# Fitting an antibody to a LytR/AlgR response regulator

A surface that mixes greasy and charged side chains poses an awkward chemical problem: a binder has to cover the nonpolar parts without stranding the charges away from water. The site here, on a LytR/AlgR family response regulator transcription factor from Flavihumibacter, was such a mixture, and the binder was an antibody Fv. All structures and binding outcomes below were computed, with no measured affinities behind them.

Target sequence: MRKDIFISSQNRIIRIKPEDIVLVEATREYRQIKTTSKNYLVHTPIIKLESILYPHGFLRVHRKFIIPISRISHVERKHVFLDDLEIPIGYSFYKNFLKQLDILL

Starting antibody: VH: QVQLVESGGGVVQPGRSLRLSCAASGFSFSFFKMHWVRQAPGKGLEWVAIIYPQSGATYYADSVKGRFTISRDNSKNTLHLQMNSLRAEDTAIYYCARDHLGGVEDFDSYVMFVWGQGTTVTVSS VL: QSVLTQPPSVSEAPRQRVTISCSGSSSNIGRNDVNWYQQFPGKAPKLLIYYDDERPSGVSDRFSGSKSGTSASLAISGLQSEDEAYYYCAAVDDSLKAAVFGGGTKLTVL

In silico complex, binder last:
Amino acid sequence: MRKDIFISSQNRIIRIKPEDIVLVEATREYRQIKTTSKNYLVHTPIIKLESILYPHGFLRVHRKFIIPISRISHVERKHVFLDDLEIPIGYSFYKNFLKQLDILL
Amino acid sequence: QVQLVESGGGVVQPGRSLRLSCAASGFSFSFFKMHWVRQAPGKGLEWVAIIYPQSGATYYADSVKGRFTISRDNSKNTLHLQMNSLRAEDTAIYYCARDHLGGVEDFDSYVMFVWGQGTTVTVSS
Amino acid sequence: QSVLTQPPSVSEAPRQRVTISCSGSSSNIGRNDVNWYQQFPGKAPKLLIYYDDERPSGVSDRFSGSKSGTSASLAISGLQSEDEAYYYCAAVDDSLKAAVFGGGTKLTVL
């Protein structure tokens, strides 16, 4: 059974729907879970976030970014696009990222 | 397509005020961090201010603190810069610029992905 | 005087390679991402490199960025006359909570 995503915020534990997550961005001190309504700050290491989010259809594409496959509009020349937002695919992530897509030739 | 168009530049005397506007189109303006960057004649680029979309937090270059106010109107997709107590050294082309999606304030990366064409402010007596 | 130091100008022959240096400190380049901007005379700046070494879509792979310690470099290979422009490095400075730019480097293609 796939676990749900929860974030501790102030005096509350908040359930986050995976479909509401636009992307996860790593900064120097923390990771931001950016959603369609509100953004959340977590201290969870990006490697652990990657493993937690993978069953929910997320891929790490860059040292700074984990993205939902469901929001990808297209991929071109080592960039992935979430509609109008261009996200770089890091050199070391590129091969694995393409392997995770079902590309019809 | 993403577009930023500045307006409101002009010639003013020192000590006067001027208000710049930047009209944004082609993206979900209310979710993005926005900047003002200026360039004095024959000089390099100088960052002026940032505004965060969610918290509304603002930060300024020391050269303009207390005199300039960055603001946004998400309902009209416009960014503003209120410039008070203008000085000769404020003479510059002022650019509006879009950063990445906003979030909790952080300082590890300010990236001007998209720039307007600029509007010219001249402060002279 | 710029917080980030760039040479005022560099020049090189067509089809050759040039590098533009950018020197900072532990409060800016040493901790934070470096970006590079290209500016032609009379035009707005254009993002060329971000997050130290990433290129936006539409920017030629002749342009590359790198960082070591508190210094960064922009390299341009296969120089073309169309590369004549001003180039600016930028980073956030932690103590200022502000973006800081280098003074700009004028590239001349001989």

Residues are numbered sequentially along each chain, not by an antibody convention. In the starting model, the heavy-chain CDR-H3 loop lay across the target's strands, touching Leu23, Phe65 and Leu85, while the light chain met target Arg28, Arg63, Lys64 and Pro88. Each trial put one mutation into the template, meaning the best design so far.

## 1. Heavy-chain glycine 102 to aspartate

This mutation was predicted to be severely damaging. Gly102, in CDR-H3, had hydrogen-bonded through its backbone to target Asn39, and the mutant gave no reliable bound model. The loop may have needed glycine's small size or flexibility.

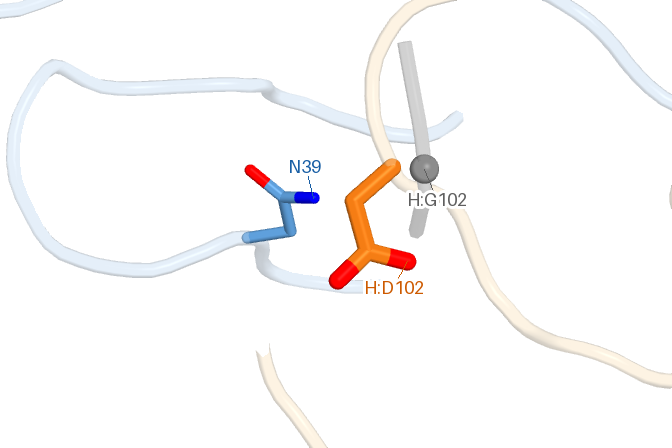
Heavy-chain glycine 102 to aspartate near target Asn39, with the old side chain in gray, the new one in orange and target residues in blue. Here and below, any dashes link polar atoms that lie close in one sampled model; the discussion ignores those that don't recur across predictions.

## 2. Light-chain aspartate 33 to glycine

Glycine here was predicted to impair binding greatly. Asp33, in CDR-L1, had formed salt bridges with target Arg63 and Lys64. The mutant could not be placed confidently on the target, plausibly because this positive patch had lost its counter-charge.

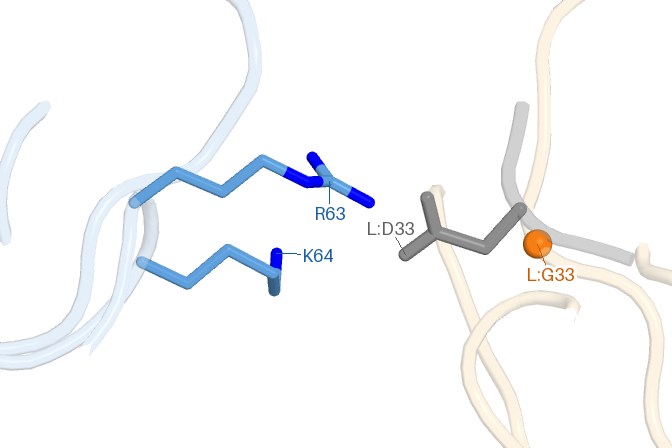
Light-chain aspartate 33 to glycine, with target Arg63 and Lys64.

## 3. Heavy-chain histidine 100 to asparagine

Asparagine was predicted to be tolerated, and the template stayed. His100, in CDR-H3, had rested against target Phe65 and Leu85, whereas Asn100 only grazed them and Glu25. Salt bridges from heavy-chain Asp108 to target Lys64 and light-chain Asp33 to target Arg63 also disappeared. Histidine's packing apparently contributed little.

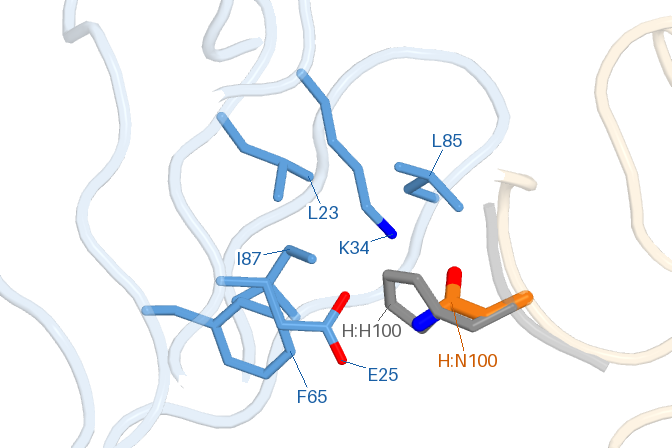
Heavy-chain histidine 100 to asparagine, with target residues including Glu25, Phe65 and Leu85.

## 4. Light-chain tyrosine 51 to threonine

The threonine variant was predicted to bind far worse. Tyr51, in CDR-L2, had packed against target Lys64, Phe65 and Pro88, with a backbone hydrogen bond to Arg63. No trustworthy complex emerged for Thr51, whose short side chain probably could not span the surface the ring had covered.

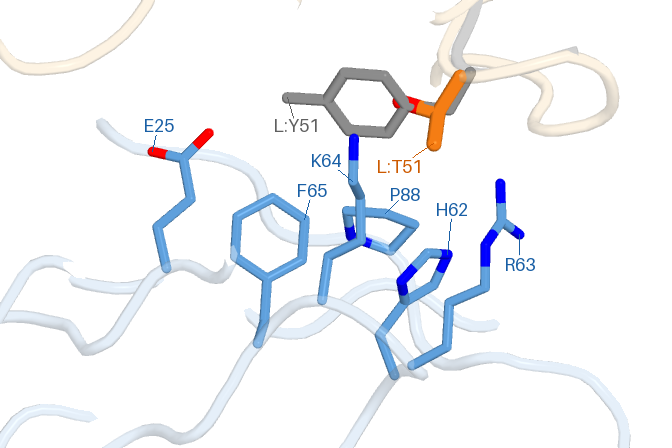
Light-chain tyrosine 51 to threonine, with target residues including Arg63, Lys64, Phe65 and Pro88.

## 5. Light-chain serine 57 to methionine

Predicted binding was essentially unchanged, so serine stayed. Ser57, in CDR-L2, had bonded to target Glu86 through both backbone and side chain. Methionine kept the backbone bond and traded the other for packing on target Glu76, Arg77, His79 and Phe81, with no net gain.

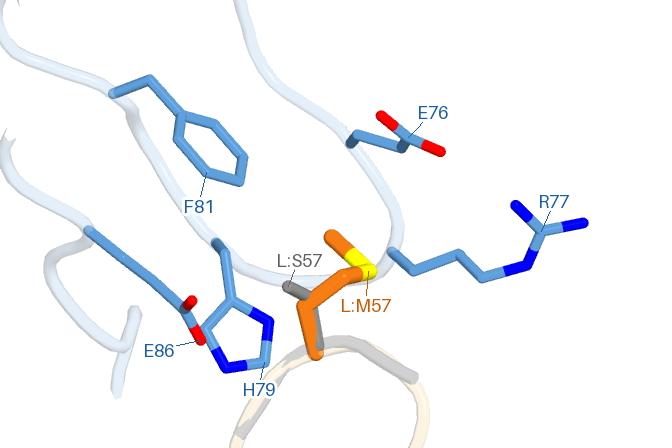
Light-chain serine 57 to methionine, with target Glu76, Arg77, His79, Phe81 and Glu86.

## 6. Light-chain aspartate 94 to glutamate

This CDR-L3 mutation was neutral by the score and was not kept. The longer acid preserved the salt bridge to target Arg28, while heavy-chain Asp108 switched its salt bridge from target Lys64 to Arg28. The charges seemed able to pair in more than one way.

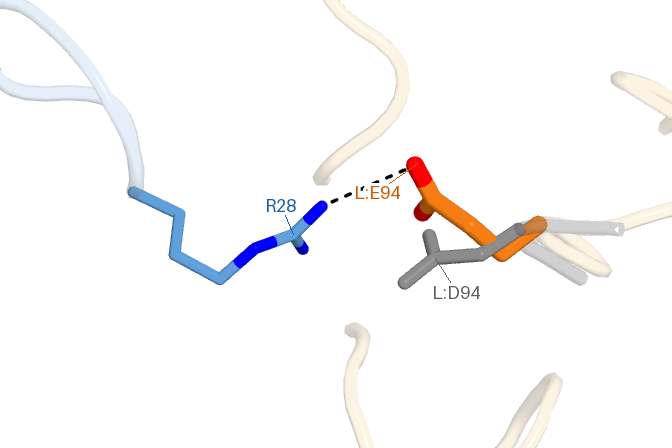
Light-chain aspartate 94 to glutamate, with target Arg28.

## 7. Heavy-chain histidine 100 to phenylalanine

Phenylalanine was predicted to improve binding, and this design became the template. Phe100 kept histidine's contacts with target Phe65 and Leu85 and added Leu23, Glu25 and Ile87. A nonpolar ring likely suited this largely hydrophobic patch better than histidine or asparagine had.

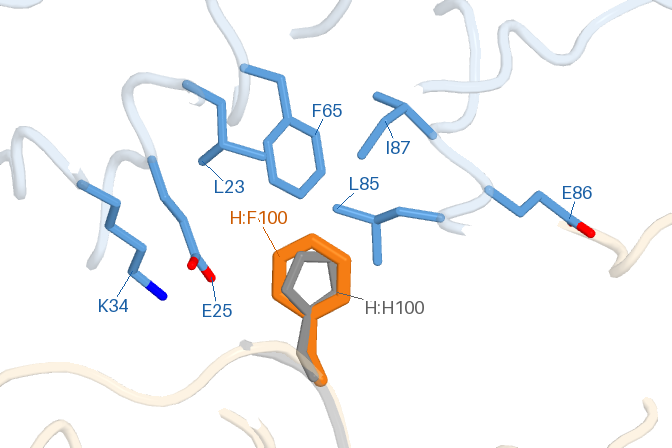
Heavy-chain histidine 100 to phenylalanine, with target residues including Leu23, Glu25, Phe65, Leu85 and Ile87.

## 8. Heavy-chain phenylalanine 100 to leucine

Leucine was superior by the score and was carried forward as the new template. Surprisingly, it gave up the ring's broad packing and only brushed target Leu85 and Glu86.

The interface shifted around it. In CDR-H1, heavy-chain Phe27 and Ser28 gained contacts with target Asp84, and heavy-chain Phe31 reached target Val22. Meanwhile, heavy-chain Leu101, Gly102 and Asp106 lost hydrogen bonds to target Lys34, Asn39 and Gln32, respectively. Leucine may have kept the position nonpolar while letting CDR-H1 settle closer.

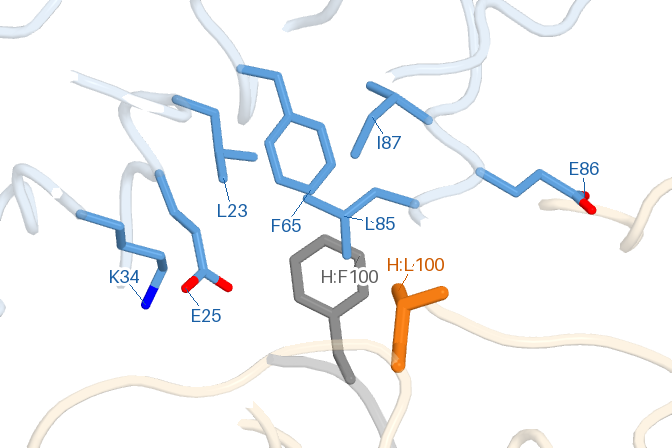
Heavy-chain phenylalanine 100 to leucine, with target residues including Phe65, Leu85, Glu86 and Ile87.

## 9. Heavy-chain glycine 103 to glutamine

This design was predicted to bind much worse than the template. Gly103, in CDR-H3, had only skimmed target Gln32, Lys34 and Asn39. Glutamine packed against target Glu25 and hydrogen-bonded to it, but heavy-chain Phe27 lost target Asp84, and heavy-chain Phe31 lost target Val22 and Leu85. Making room for the side chain probably displaced CDR-H1.

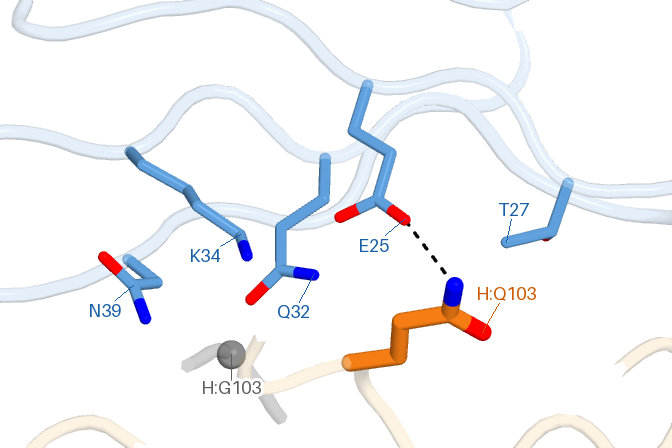
Heavy-chain glycine 103 to glutamine, with target residues including Glu25, Gln32, Lys34 and Asn39.

## 10. Light-chain serine 57 to lysine

Lysine was predicted to be tolerated, leaving the template as it was. It exchanged serine's packing on target His79 for packing and a salt bridge with Glu76, and kept the backbone bond to Glu86. The new ion pair may have been too exposed to water to add much.

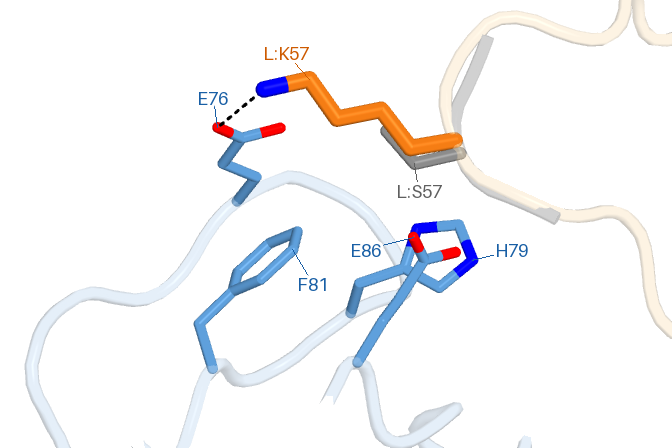
Light-chain serine 57 to lysine, with target Glu76, His79, Phe81 and Glu86.

## 11. Light-chain glutamate 54 to tryptophan

By the score, tryptophan was far inferior. Glu54, in CDR-L2, had hydrogen-bonded to target His62 and packed on it and Pro88. Trp54 extended that packing to target Ile89 and Gly90 but lost the hydrogen bond. The extra surface seemingly could not replace a polar, negatively charged partner for the histidine.

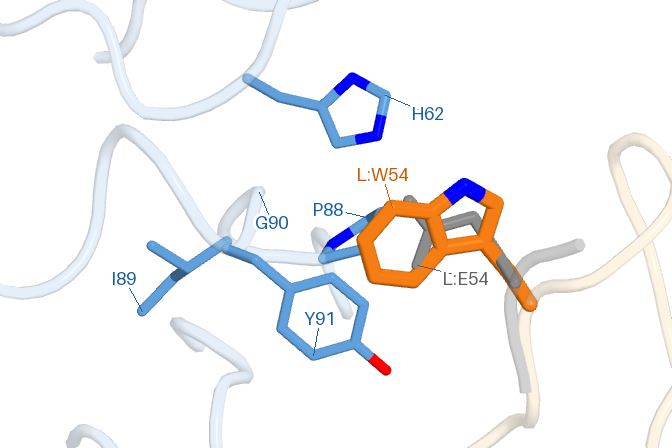
Light-chain glutamate 54 to tryptophan, with target residues including His62, Pro88, Ile89 and Gly90.

## 12. Light-chain alanine 98 to threonine

The prediction hardly moved, and alanine stayed. Neither residue made lasting contact with the target from this CDR-L3 position, so a modest change in size and polarity presumably had little to act on.

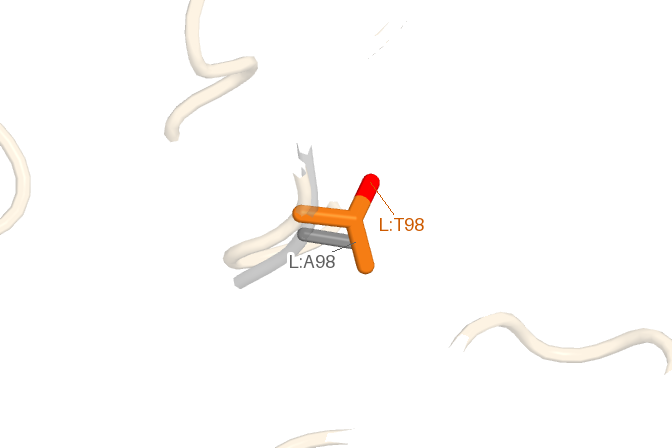
Light-chain alanine 98 to threonine, with no target residue close enough to be drawn.

## 13. Light-chain aspartate 94 to serine

Serine was predicted to bind about as well as the template and was not adopted. The salt bridge to target Arg28 vanished with nothing in its place, suggesting that it was dispensable. Elsewhere, heavy-chain Asp106 moved its hydrogen bond from target Thr27 to Gln32 and approached the like-charged Glu25.

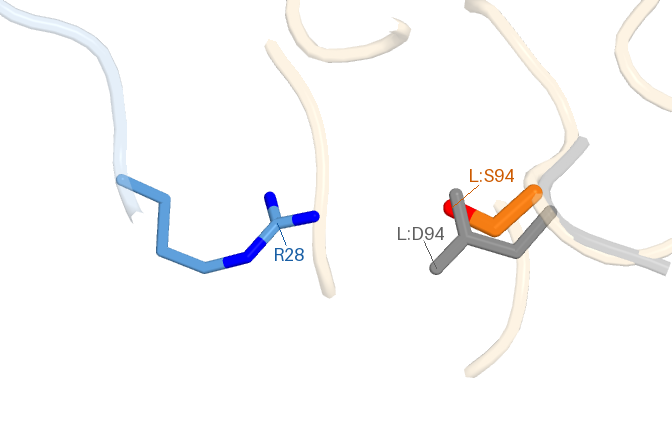
Light-chain aspartate 94 to serine, with target Arg28.

## 14. Heavy-chain serine 28 to glycine

This CDR-H1 mutation was predicted to be neutral, so the template stood. Ser28 had bonded to target Asp84 through its backbone, and glycine did the same without needing a side chain.

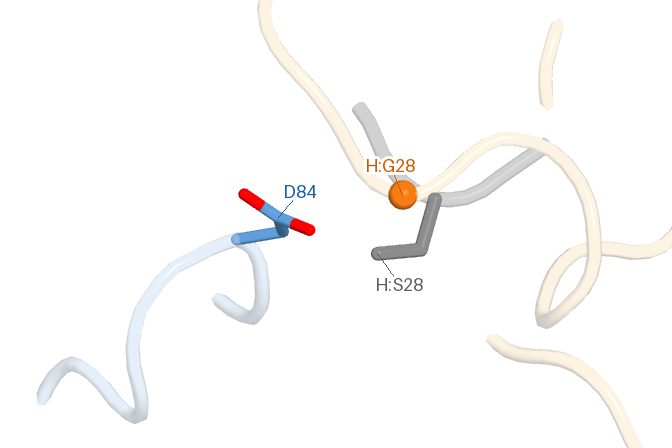
Heavy-chain serine 28 to glycine, with target Asp84.

## 15. Light-chain serine 57 to tyrosine

Tyrosine was level with the template by the score and was set aside. It went well beyond serine's contacts with target His79 and Glu86, adding hydrogen bonds to Glu76 and Arg77 and packing on Phe81, while heavy-chain Phe31 lost target Val22. As with methionine and lysine, new contacts here brought no predicted benefit.

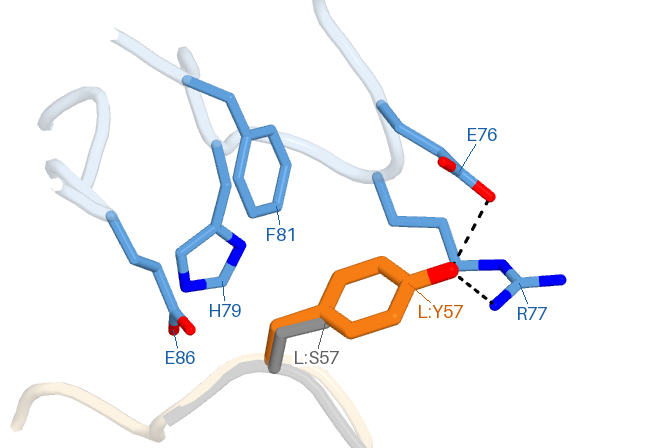
Light-chain serine 57 to tyrosine, with target Glu76, Arg77, His79, Phe81 and Glu86.

## 16. Light-chain aspartate 94 to glycine

Removing the side chain was predicted to be tolerated, and the template was retained. As with serine, the salt bridge to target Arg28 disappeared and heavy-chain Asp106 shifted from target Thr27 to Gln32. Light-chain position 94 appeared not to need its charge.

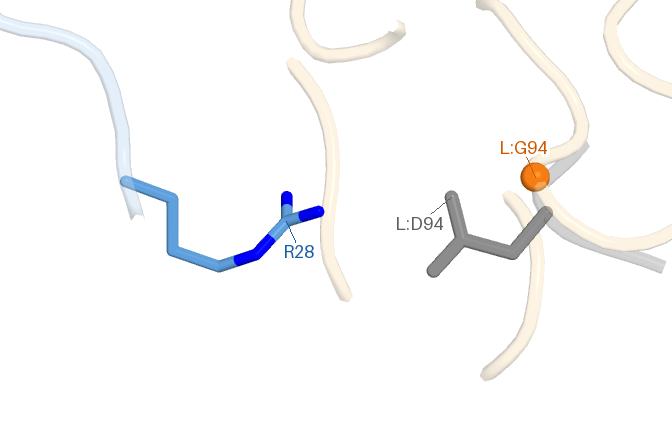
Light-chain aspartate 94 to glycine, with target Arg28.

## 17. Heavy-chain phenylalanine 31 to glutamate

Glutamate was predicted to be highly damaging. Phe31 had packed on target Val22, Lys34 and Leu85, whereas Glu31 held no stable contact, even with the lysine. Heavy-chain Gln54 also lost its contacts with target Lys38 and Asn39. A carboxylate was probably a poor match for this mostly nonpolar spot.

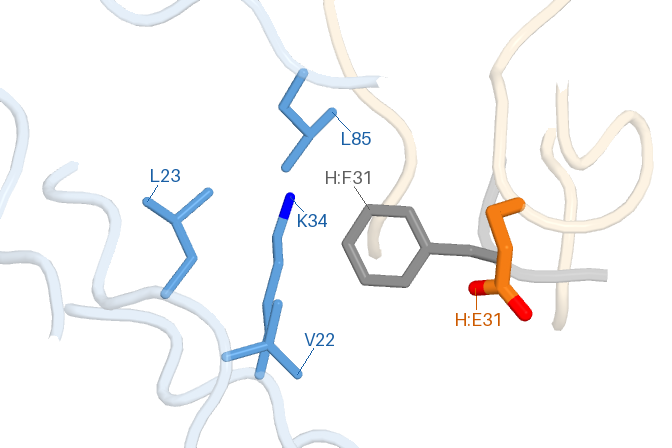
Heavy-chain phenylalanine 31 to glutamate, with target Val22, Leu23, Lys34 and Leu85.

## 18. Heavy-chain leucine 101 to tryptophan

The larger residue was predicted to impair binding sharply. Leu101, in CDR-H3, had packed on target Glu25 and Phe65. Tryptophan kept both and added Leu23 and Lys34, while heavy-chain Phe31 lost target Val22. Crowding is one possibility, but that same loss was tolerated in trial 15, so the contacts did not fully explain the drop.

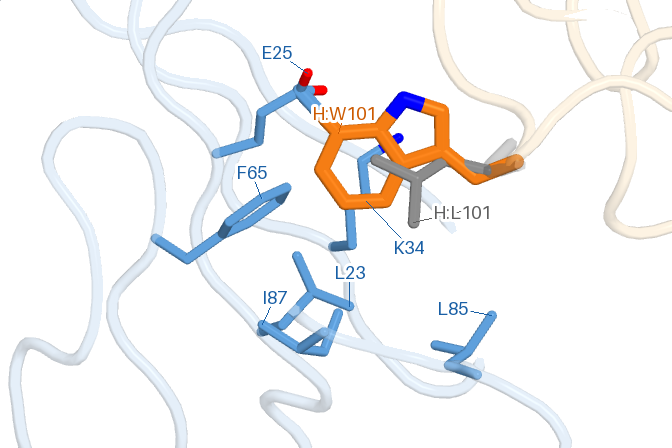
Heavy-chain leucine 101 to tryptophan, with target residues including Leu23, Glu25, Lys34 and Phe65.

## What the predictions favored

The best design came from trial 8 and differed from the start only by heavy-chain histidine 100 to leucine. It was far superior to the starting antibody by the score, with a confidently modelled interface.

Final antibody: VH: QVQLVESGGGVVQPGRSLRLSCAASGFSFSFFKMHWVRQAPGKGLEWVAIIYPQSGATYYADSVKGRFTISRDNSKNTLHLQMNSLRAEDTAIYYCARDLLGGVEDFDSYVMFVWGQGTTVTVSS VL: QSVLTQPPSVSEAPRQRVTISCSGSSSNIGRNDVNWYQQFPGKAPKLLIYYDDERPSGVSDRFSGSKSGTSASLAISGLQSEDEAYYYCAAVDDSLKAAVFGGGTKLTVL

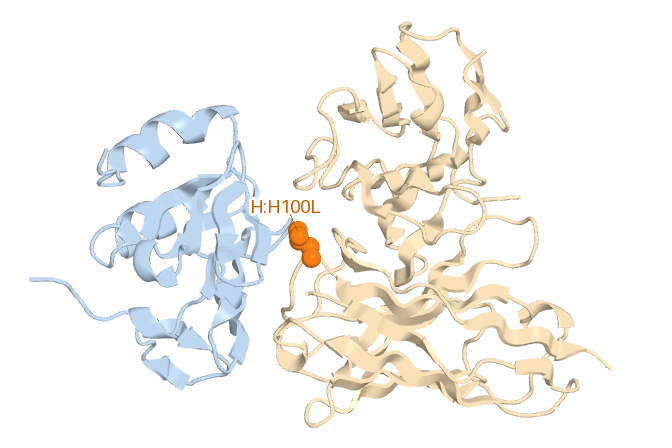
The final complex, with the target in pale blue, the antibody in pale orange and the side chain that differs from the start as orange spheres.

On the heavy chain, the predictions favored nonpolar residues facing the target's hydrophobic patch: leucine ahead of phenylalanine at 100, Phe31 against target Val22 and Leu85, and Leu101 against target Phe65. Glycines at 102 and 103 outperformed the larger replacements tried.

On the light chain, they favored an acid at 33 for target Lys64, the ring of Tyr51 over target Lys64 and Phe65, and Glu54 as a hydrogen-bond partner for target His62. Light-chain positions 57, 94 and 98 and heavy-chain position 28 accepted every substitution tried, without gain.

The changes to avoid, by these predictions, were stripping away those light-chain anchors, putting a negative charge at heavy-chain 31, and adding bulk at heavy-chain 101 to 103, even where a larger side chain made more contacts.